# A helical minibinder against a YCII-related protein

A site that mixes oily and charged side chains poses a chemical problem: a binder must cover the nonpolar surface without stranding polar groups away from water. The site on this YCII-related domain-containing protein from Janthinobacterium sp. AD80 was such a mixture, with aromatic residues, small strand residues and acidic loops. All structures and binding effects here are model predictions, and experiments might show something different.

Target sequence: MNDYIIFMHDDTETPVDVATPAWDSYFAMLRASGRFCGGSSIDAGVCVHRSGQAREVTPHLSGYIRVQAESIDDAKRLLIGNPVLNAGGTLEIRELPQD

Starting binder, 82 residues: SEEEGLSEEQREILRRGLDEIREILRRAGEEASKEALHAALAEAANATVSAFRARGHRRAHVVFPRALRKLMMKFFAEQDQQ

Computed backbone of the complex, before any changes:
Amino acid sequence: MNDYIIFMHDDTETPVDVATPAWDSYFAMLRASGRFCGGSSIDAGVCVHRSGQAREVTPHLSGYIRVQAESIDDAKRLLIGNPVLNAGGTLEIRELPQD
Amino acid sequence: SEEEGLSEEQREILRRGLDEIREILRRAGEEASKEALHAALAEAANATVSAFRARGHRRAHVVFPRALRKLMMKFFAEQDQQ
């Protein structure tokens, strides 16, 4: 099992959506899988650099989840039912190194 | 920010809509059923959409659903130990 962080971007295509059960259902499925390791939304931030001249905050991030999976292809299966994906948004899977 | 380009009235409608959603979520542990919770959230979200629809403003129609999505994601992602 490897650790993955999955960033949800803010590039969804769908207009106002009142399907609030979709988030509840998605996280219920993730928890039932035994592979969910946490998540939250992402909002405003700042960058800090020792020179005082920091780069701009990484744009386009709206949230993240952490999951355990056997591979990136296995992690993709955990995106089934994700409301950002279903709304045409981008999901970015990154492996978190162990050891 | 996402609120730039909104009139003062539109920012107030957005703020009130999001505050109502936050209050419903804050009380979610007191709800007897998930169906009642989701019905309350849908009603509050629809009321906010309806308030913006009368103004015909395209930016508000995008800003509110983005903010709502972040609130929903945060709340349900952070329901660990349940």
């Amino acid at each position: 099992m490897n650790d993955y962080i999955i960033f949800m971007h803010d590039d969804t295509e769908t207009p106002v959506d009142v399907a609030t059960p979709a988030w509840d259902s998605y996280f219920a499925m993730l928890r039932a899988s035994g592979r969910f390791c946490g998540g939250s939304s992402i909002d405003a931030g700042v960058c800090v650099h020792r020179s005082g001249q920091a780069r701009e905050v990484t744009p386009h991030l709206s949230g993240y989840i952490r999951v355990q999976a056997e591979s990136i292809d296995d992690a993709k299966r955990l995106l089934i039912g994700n409301p950002v994906l279903n709304a045409g948004g981008t999901l970015e899977i990154r492996e978190l190194p162990q050891d | 920010s996402e609120e730039e380009g909104l009139s003062e009235e539109q920012r107030e409608i957005l703020r009130r809509g999001l505050d109502e959603i936050r209050e419903i979520l804050r009380r979610a542990g007191e709800e007897a059923s998930k169906e009642a919770l989701h019905a309350a959230l849908a009603e509050a979200a629809n009321a906010t959409v309806s308030a913006f629809r009368a103004r015909g403003h395209r930016r508000a129609h995008v800003v509110f659903p983005r903010a709502l999505r972040k609130l929903m994601m945060k709340f349900f992602a952070e329901q660990d130990q349940q």

The binder met the target mainly through its helices 2 and 3. Each candidate carried one substitution and was compared with the working design, the best up to that point. Substituted residues always belong to the binder, and the residues they touch belong to the target.

## Helix 3 along the target's helix and strands

The first candidate changed glutamine 79 to methionine, where the glutamine's backbone had hydrogen-bonded to the target's Arg31. It was expected to be a weaker binder and was set aside. Methionine kept the same bond, so the contacts did not explain the decline.

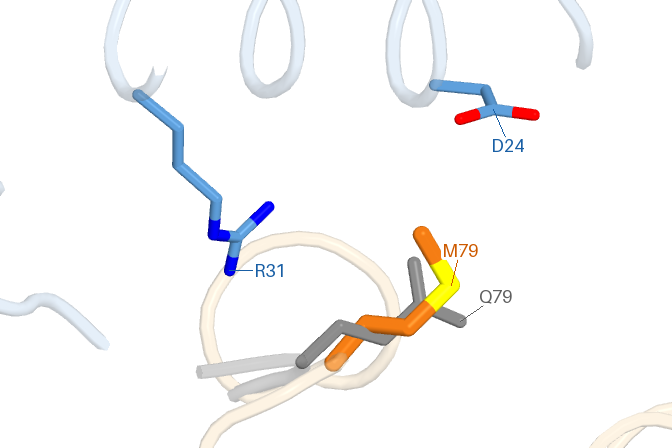
Glutamine 79 to methionine near target Asp24 and Arg31, with the old side chain gray, the new one orange and target residues blue. Only one of the repeated predictions is pictured each time, with dashes for its possible hydrogen bonds; the text goes by what most predictions agree on, which may be fewer bonds.

Alanine 77 to leucine replaced a small residue that lay against Phe27 and Gly39 and bonded to Arg31 through its backbone. The prediction was a stronger binder, which became the working design. Leucine kept those contacts and also reached Phe36 and Ser40, while the binder's Val62, Lys70 and Lys74 gained contacts. The larger nonpolar side chain probably filled space that alanine had left empty.

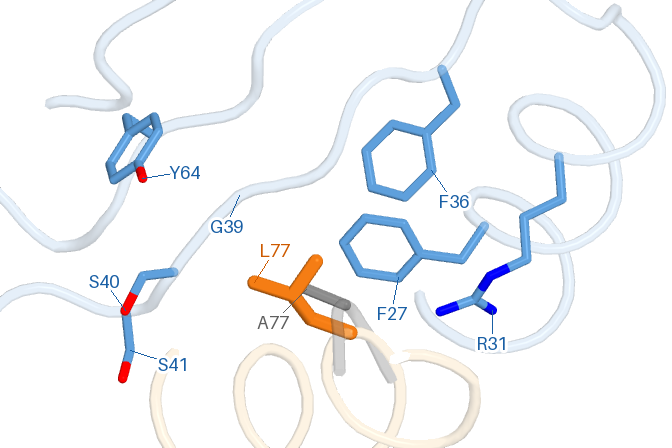
Alanine 77 to leucine among target Phe27, Phe36, Gly39 and Ser40.

Next came arginine 69 to serine. The arginine had formed a salt bridge with Asp10, rested on Ala87 and bonded through its backbone to Trp23. This candidate was expected to be a much weaker binder. Serine only grazed Trp23 and Val84, and the binder's Val62 lost its loop contacts. Serine apparently lacked both the reach and the charge to engage the acidic loop.

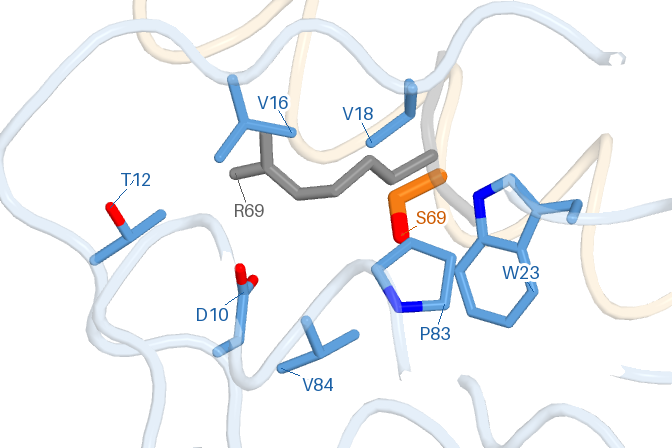
Arginine 69 to serine, with target Asp10, Trp23 and Val84.

Phenylalanine 76 to tryptophan enlarged a ring that sat against Trp23 and Asp24, with a backbone bond to Arg31. Predicted binding stayed about level, and phenylalanine was retained. Tryptophan added Phe27, but the binder's His38 and Pro65 each lost some packing, so gains and losses may have cancelled.

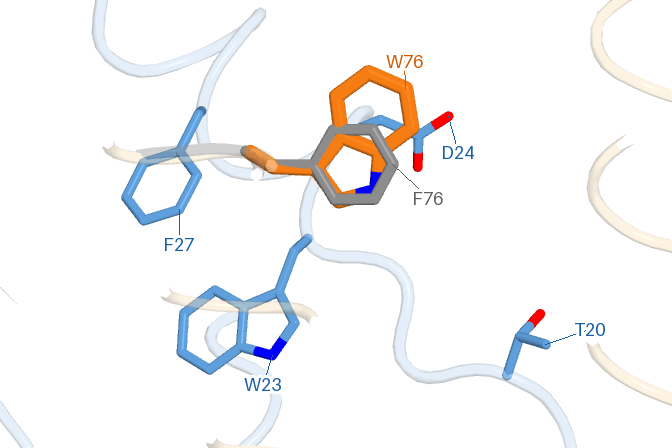
Phenylalanine 76 to tryptophan beside target Trp23, Asp24 and Phe27.

Glutamine 81 to arginine altered a residue near the binder's C-terminus that hydrogen-bonded to the backbone of Gly39. The candidate was expected to bind about equally well and was not adopted. Arginine found no lasting partner, suggesting that the original bond was worth little.

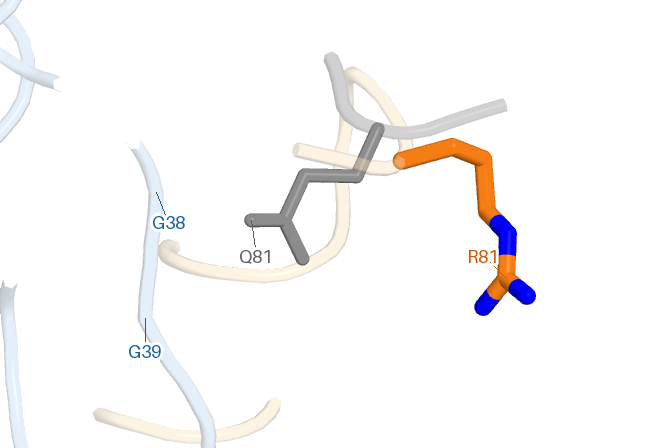
Glutamine 81 to arginine near target Gly38 and Gly39.

## The center of the site and its charged rim

Methionine 73 had nestled among the target's Met8, Trp23, Phe27, Ser41, Ser62 and Gly63. Changing methionine 73 to aspartate gave what was expected to be a far weaker binder, and no reliable bound arrangement emerged. A short carboxylate in this largely nonpolar hollow would probably lose its water without finding a compensating charge.

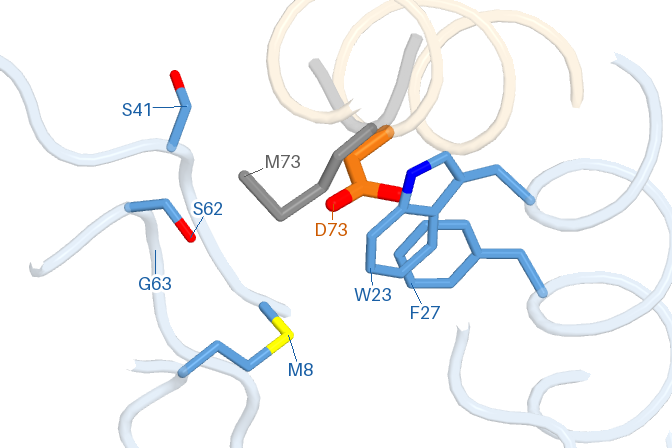
Methionine 73 to aspartate, with the variant laid onto the earlier pose among target Met8, Trp23, Phe27 and Ser41.

Lysine 70 to methionine removed a charge that had paired with Asp43; the lysine also hydrogen-bonded to the Ile42 backbone and touched Ser62. Predicted binding fell sharply, and the binder could not be placed with confidence. Methionine has a similar shape but no ammonium group, which pointed to the polar interactions as lysine's main contribution.

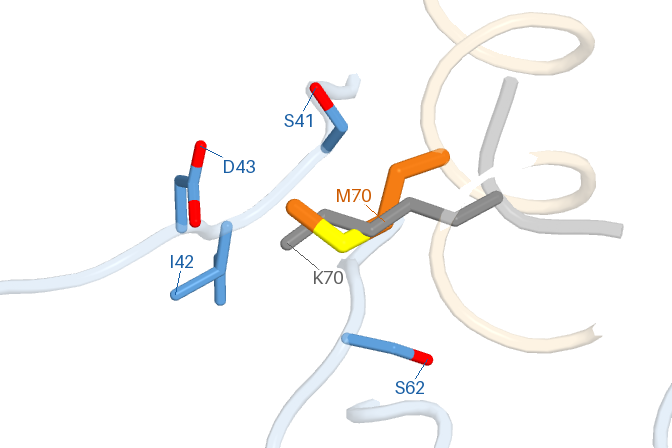
Lysine 70 to methionine beside target Ile42, Asp43 and Ser62.

Arginine 66 to phenylalanine replaced a side chain that hydrogen-bonded to the backbones of Asp10 and Thr12 and leaned on Asp10 and His60. A much weaker binder was expected. The ring kept only the packing against Asp10. Backbone carbonyls in a loop need hydrogen-bond donors, and phenylalanine's lack of them was the likely trouble.

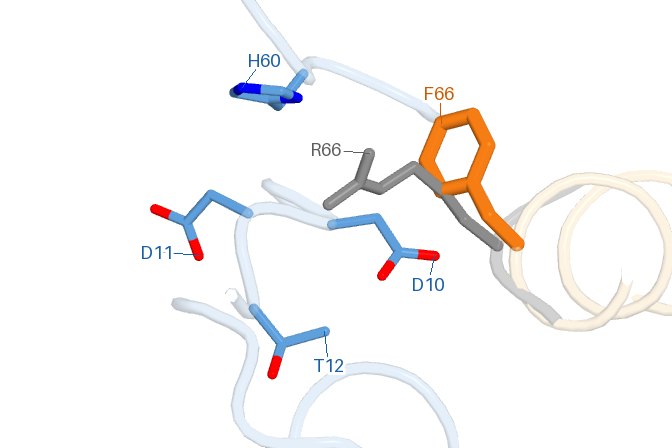
Arginine 66 to phenylalanine near target Asp10, Thr12 and His60.

On helix 2, lysine 34 to phenylalanine changed the salt-bridge partner of the target's Asp24. This candidate was predicted to be a far weaker binder, with no trustworthy position on the target. The charge pair may have helped anchor helix 2, a job that a neutral ring could not do.

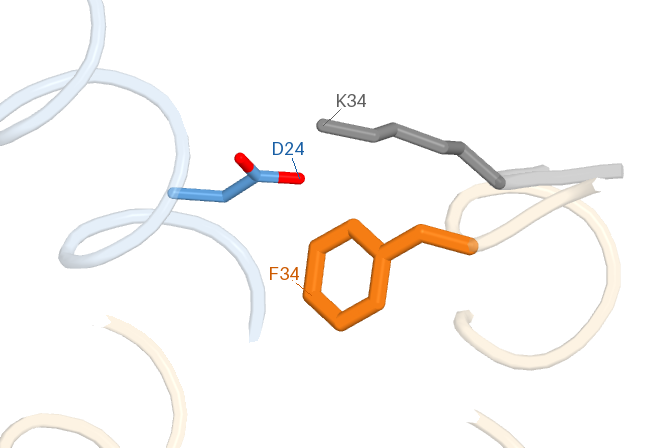
Lysine 34 to phenylalanine, with the variant laid onto the earlier pose beside target Asp24.

## The two ends of the binder

Glutamine 81 to alanine shortened the side chain that bonded to the Gly39 backbone. Expected binding was essentially unchanged, so glutamine stayed. Alanine made no consistent contact, and the binder's Lys74 lost its touch on the target's Ser41. As with arginine here, the hydrogen bond seemed dispensable.

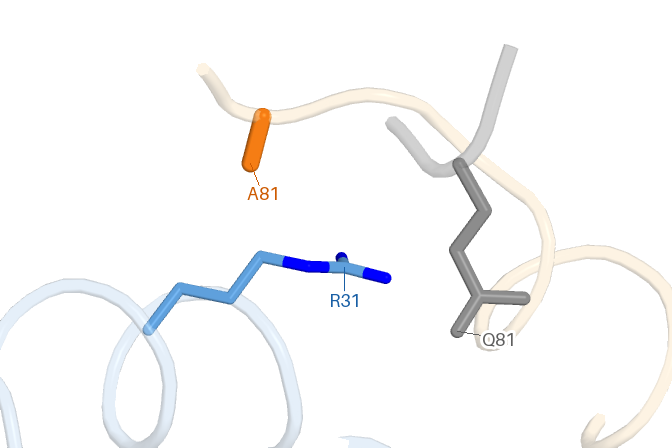
Glutamine 81 to alanine, with the old binder laid onto the new pose near target Arg31.

In the N-terminal loop, glutamate 2 to serine replaced a residue hydrogen-bonded to His60. The result was expected to be neither a stronger nor a weaker binder and was not carried forward. Serine had no persistent partner. An exposed bond from a flexible terminus probably offered little over bonding to water.

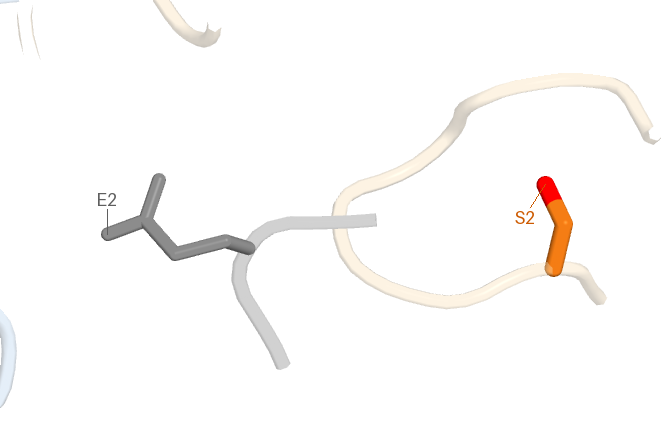
Glutamate 2 to serine, with the old binder laid onto the new pose and no target residue close enough to draw.

## Around the target's Phe27 and Arg31

Leucine 77 to glutamine put an amide where leucine had touched Phe27, Phe36, Gly39 and Ser40 and made a backbone bond to Arg31. The candidate was expected to be a much weaker binder, and its docking was uncertain. Since even little alanine had supported a bound arrangement, burying a polar group was the likely cost.

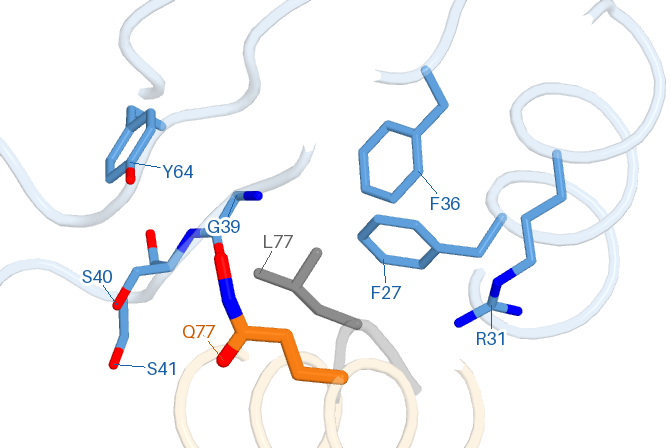
Leucine 77 to glutamine among target Phe27, Phe36, Gly39 and Ser40.

Leucine 77 to isoleucine placed an isomer against the same patch. Binding was predicted to be comparable, and leucine remained. Isoleucine missed Phe36 but held Phe27, Gly39, Ser40 and the Arg31 bond. Taken together, the variants suggested that nonpolar bulk mattered here more than exact branching.

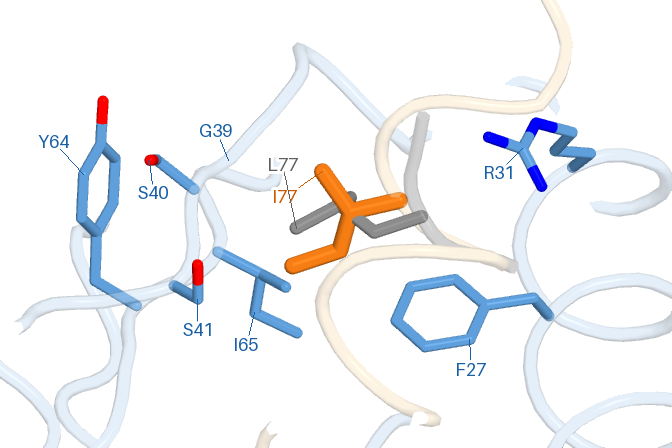
Leucine 77 to isoleucine beside target Phe27, Gly39 and Ser40.

Aspartate 80 to tyrosine exchanged a residue that lay against Arg31 and formed a salt bridge with it. This was expected to be a stronger binder and became the working design. Tyrosine stretched across Asp24, Phe27, Ala28 and Arg31, hydrogen-bonding to Asp24. The binder's Gln81 gained the target's Phe36, although Leu77 lost it and the backbone bonds from binder positions 76 and 77 to Arg31 disappeared. Broad ring packing with a polar tip apparently outweighed those losses and the salt bridge.

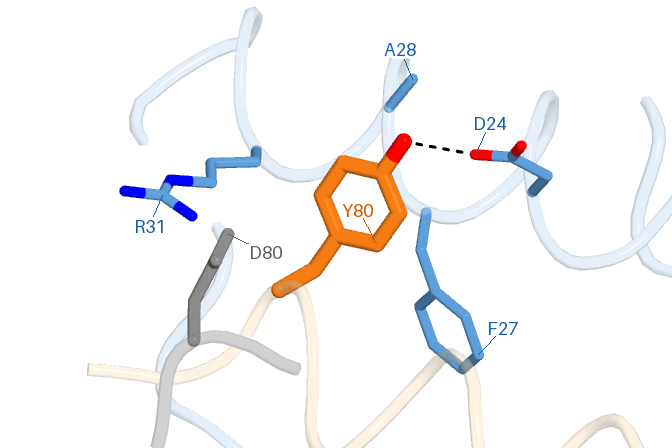
Aspartate 80 to tyrosine along target Asp24, Phe27, Ala28 and Arg31.

Glutamine 79 to glycine removed a side chain from a residue that by then only brushed Arg31. A far weaker binder was predicted, with no dependable bound structure. So slight a contact could not account for this. Glycine may have loosened the helix carrying the binder's Leu77 and Tyr80, though that would not explain the earlier methionine result.

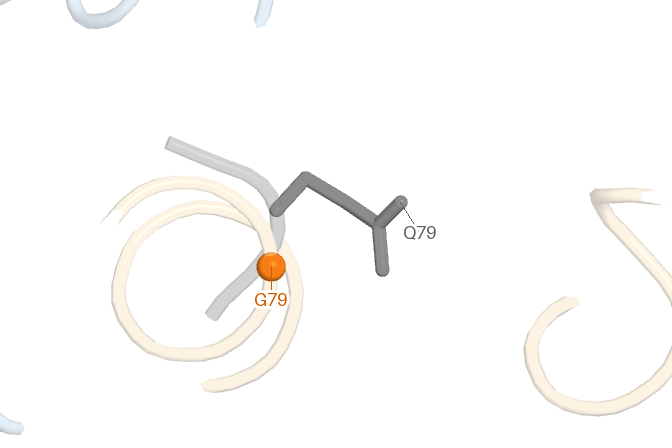
Glutamine 79 to glycine, with no target residue close enough to draw.

## From the target's long loop to Trp23

Methionine 72 to glutamine made a residue that rested on Thr20 more polar. Expected binding hardly moved, and methionine was kept. Glutamine only skimmed Thr20 and Trp23, suggesting an edge position where water could still reach an amide.

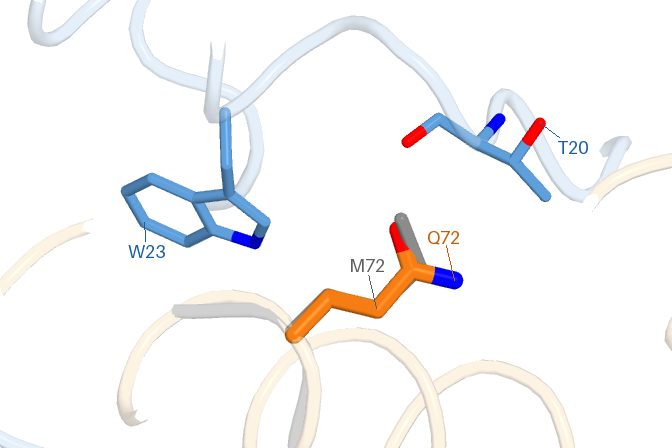
Methionine 72 to glutamine near target Thr20 and Trp23.

Proline 65 to alanine changed a helix 3 residue that pressed on Val18. The candidate was expected to be a stronger binder and took over as the working design. Alanine itself made only faint contact with Val16 and Asp17. However, the binder's Val49 and His61 now engaged the target's Asp17, and the backbone of binder His38 bonded to target Thr20, while some packing on Val18 and Asp10 was lost. Proline lacks the backbone NH that a helix uses, so removing it may have let the helix settle differently against the loop.

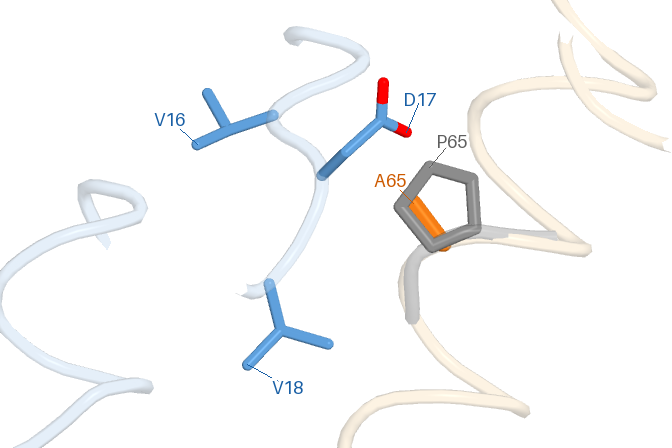
Proline 65 to alanine beside target Val16, Asp17 and Val18.

Phenylalanine 76 to valine shrank a side chain lying against Trp23, Asp24 and Phe27. Predicted binding was about the same, and phenylalanine stayed. Valine reached the same residues, with minor rearrangements elsewhere. Given the tryptophan result, this position seemed to accept nonpolar side chains of quite different sizes.

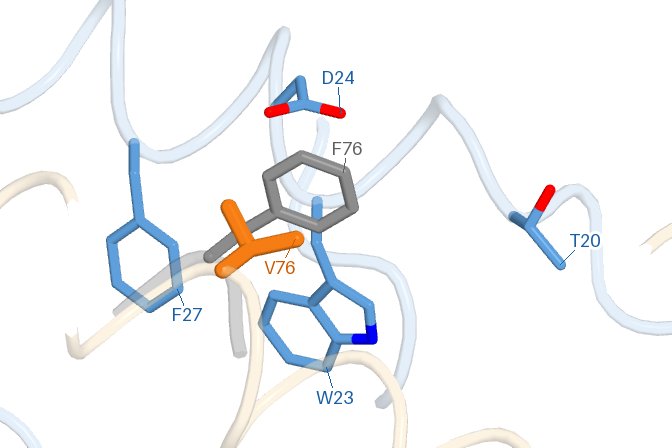
Phenylalanine 76 to valine against target Trp23, Asp24 and Phe27.

## The whole interface

The best design combined alanine 77 to leucine, aspartate 80 to tyrosine and proline 65 to alanine. It was expected to be a much stronger binder than the starting design, and its interface was predicted with confidence.

Final sequence: SEEEGLSEEQREILRRGLDEIREILRRAGEEASKEALHAALAEAANATVSAFRARGHRRAHVVFARALRKLMMKFFLEQYQQ

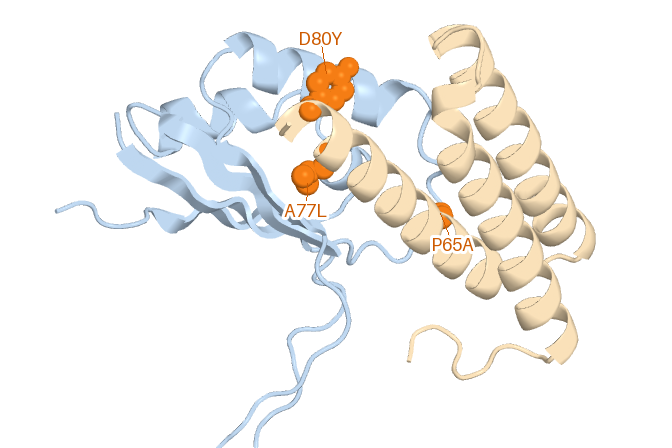
The final complex, with the target pale blue, the binder pale orange and the side chains that differ from the start as orange spheres.

The predictions favored a nonpolar center: binder Met73 in the hollow by the target's Met8, Trp23 and Phe27, leucine or isoleucine at binder position 77, and tyrosine at 80 along the target's helix. Around it they favored long, positive side chains, with binder Lys34 facing target Asp24, Lys70 facing Asp43, and Arg66 and Arg69 facing the Asp10 loop. Alanine was preferred to proline at binder position 65, while positions 2, 72, 76 and 81 tolerated the changes tried. The predictions argued against aspartate at 73, glutamine at 77, methionine or glycine at 79, and neutral replacements for those lysines and arginines.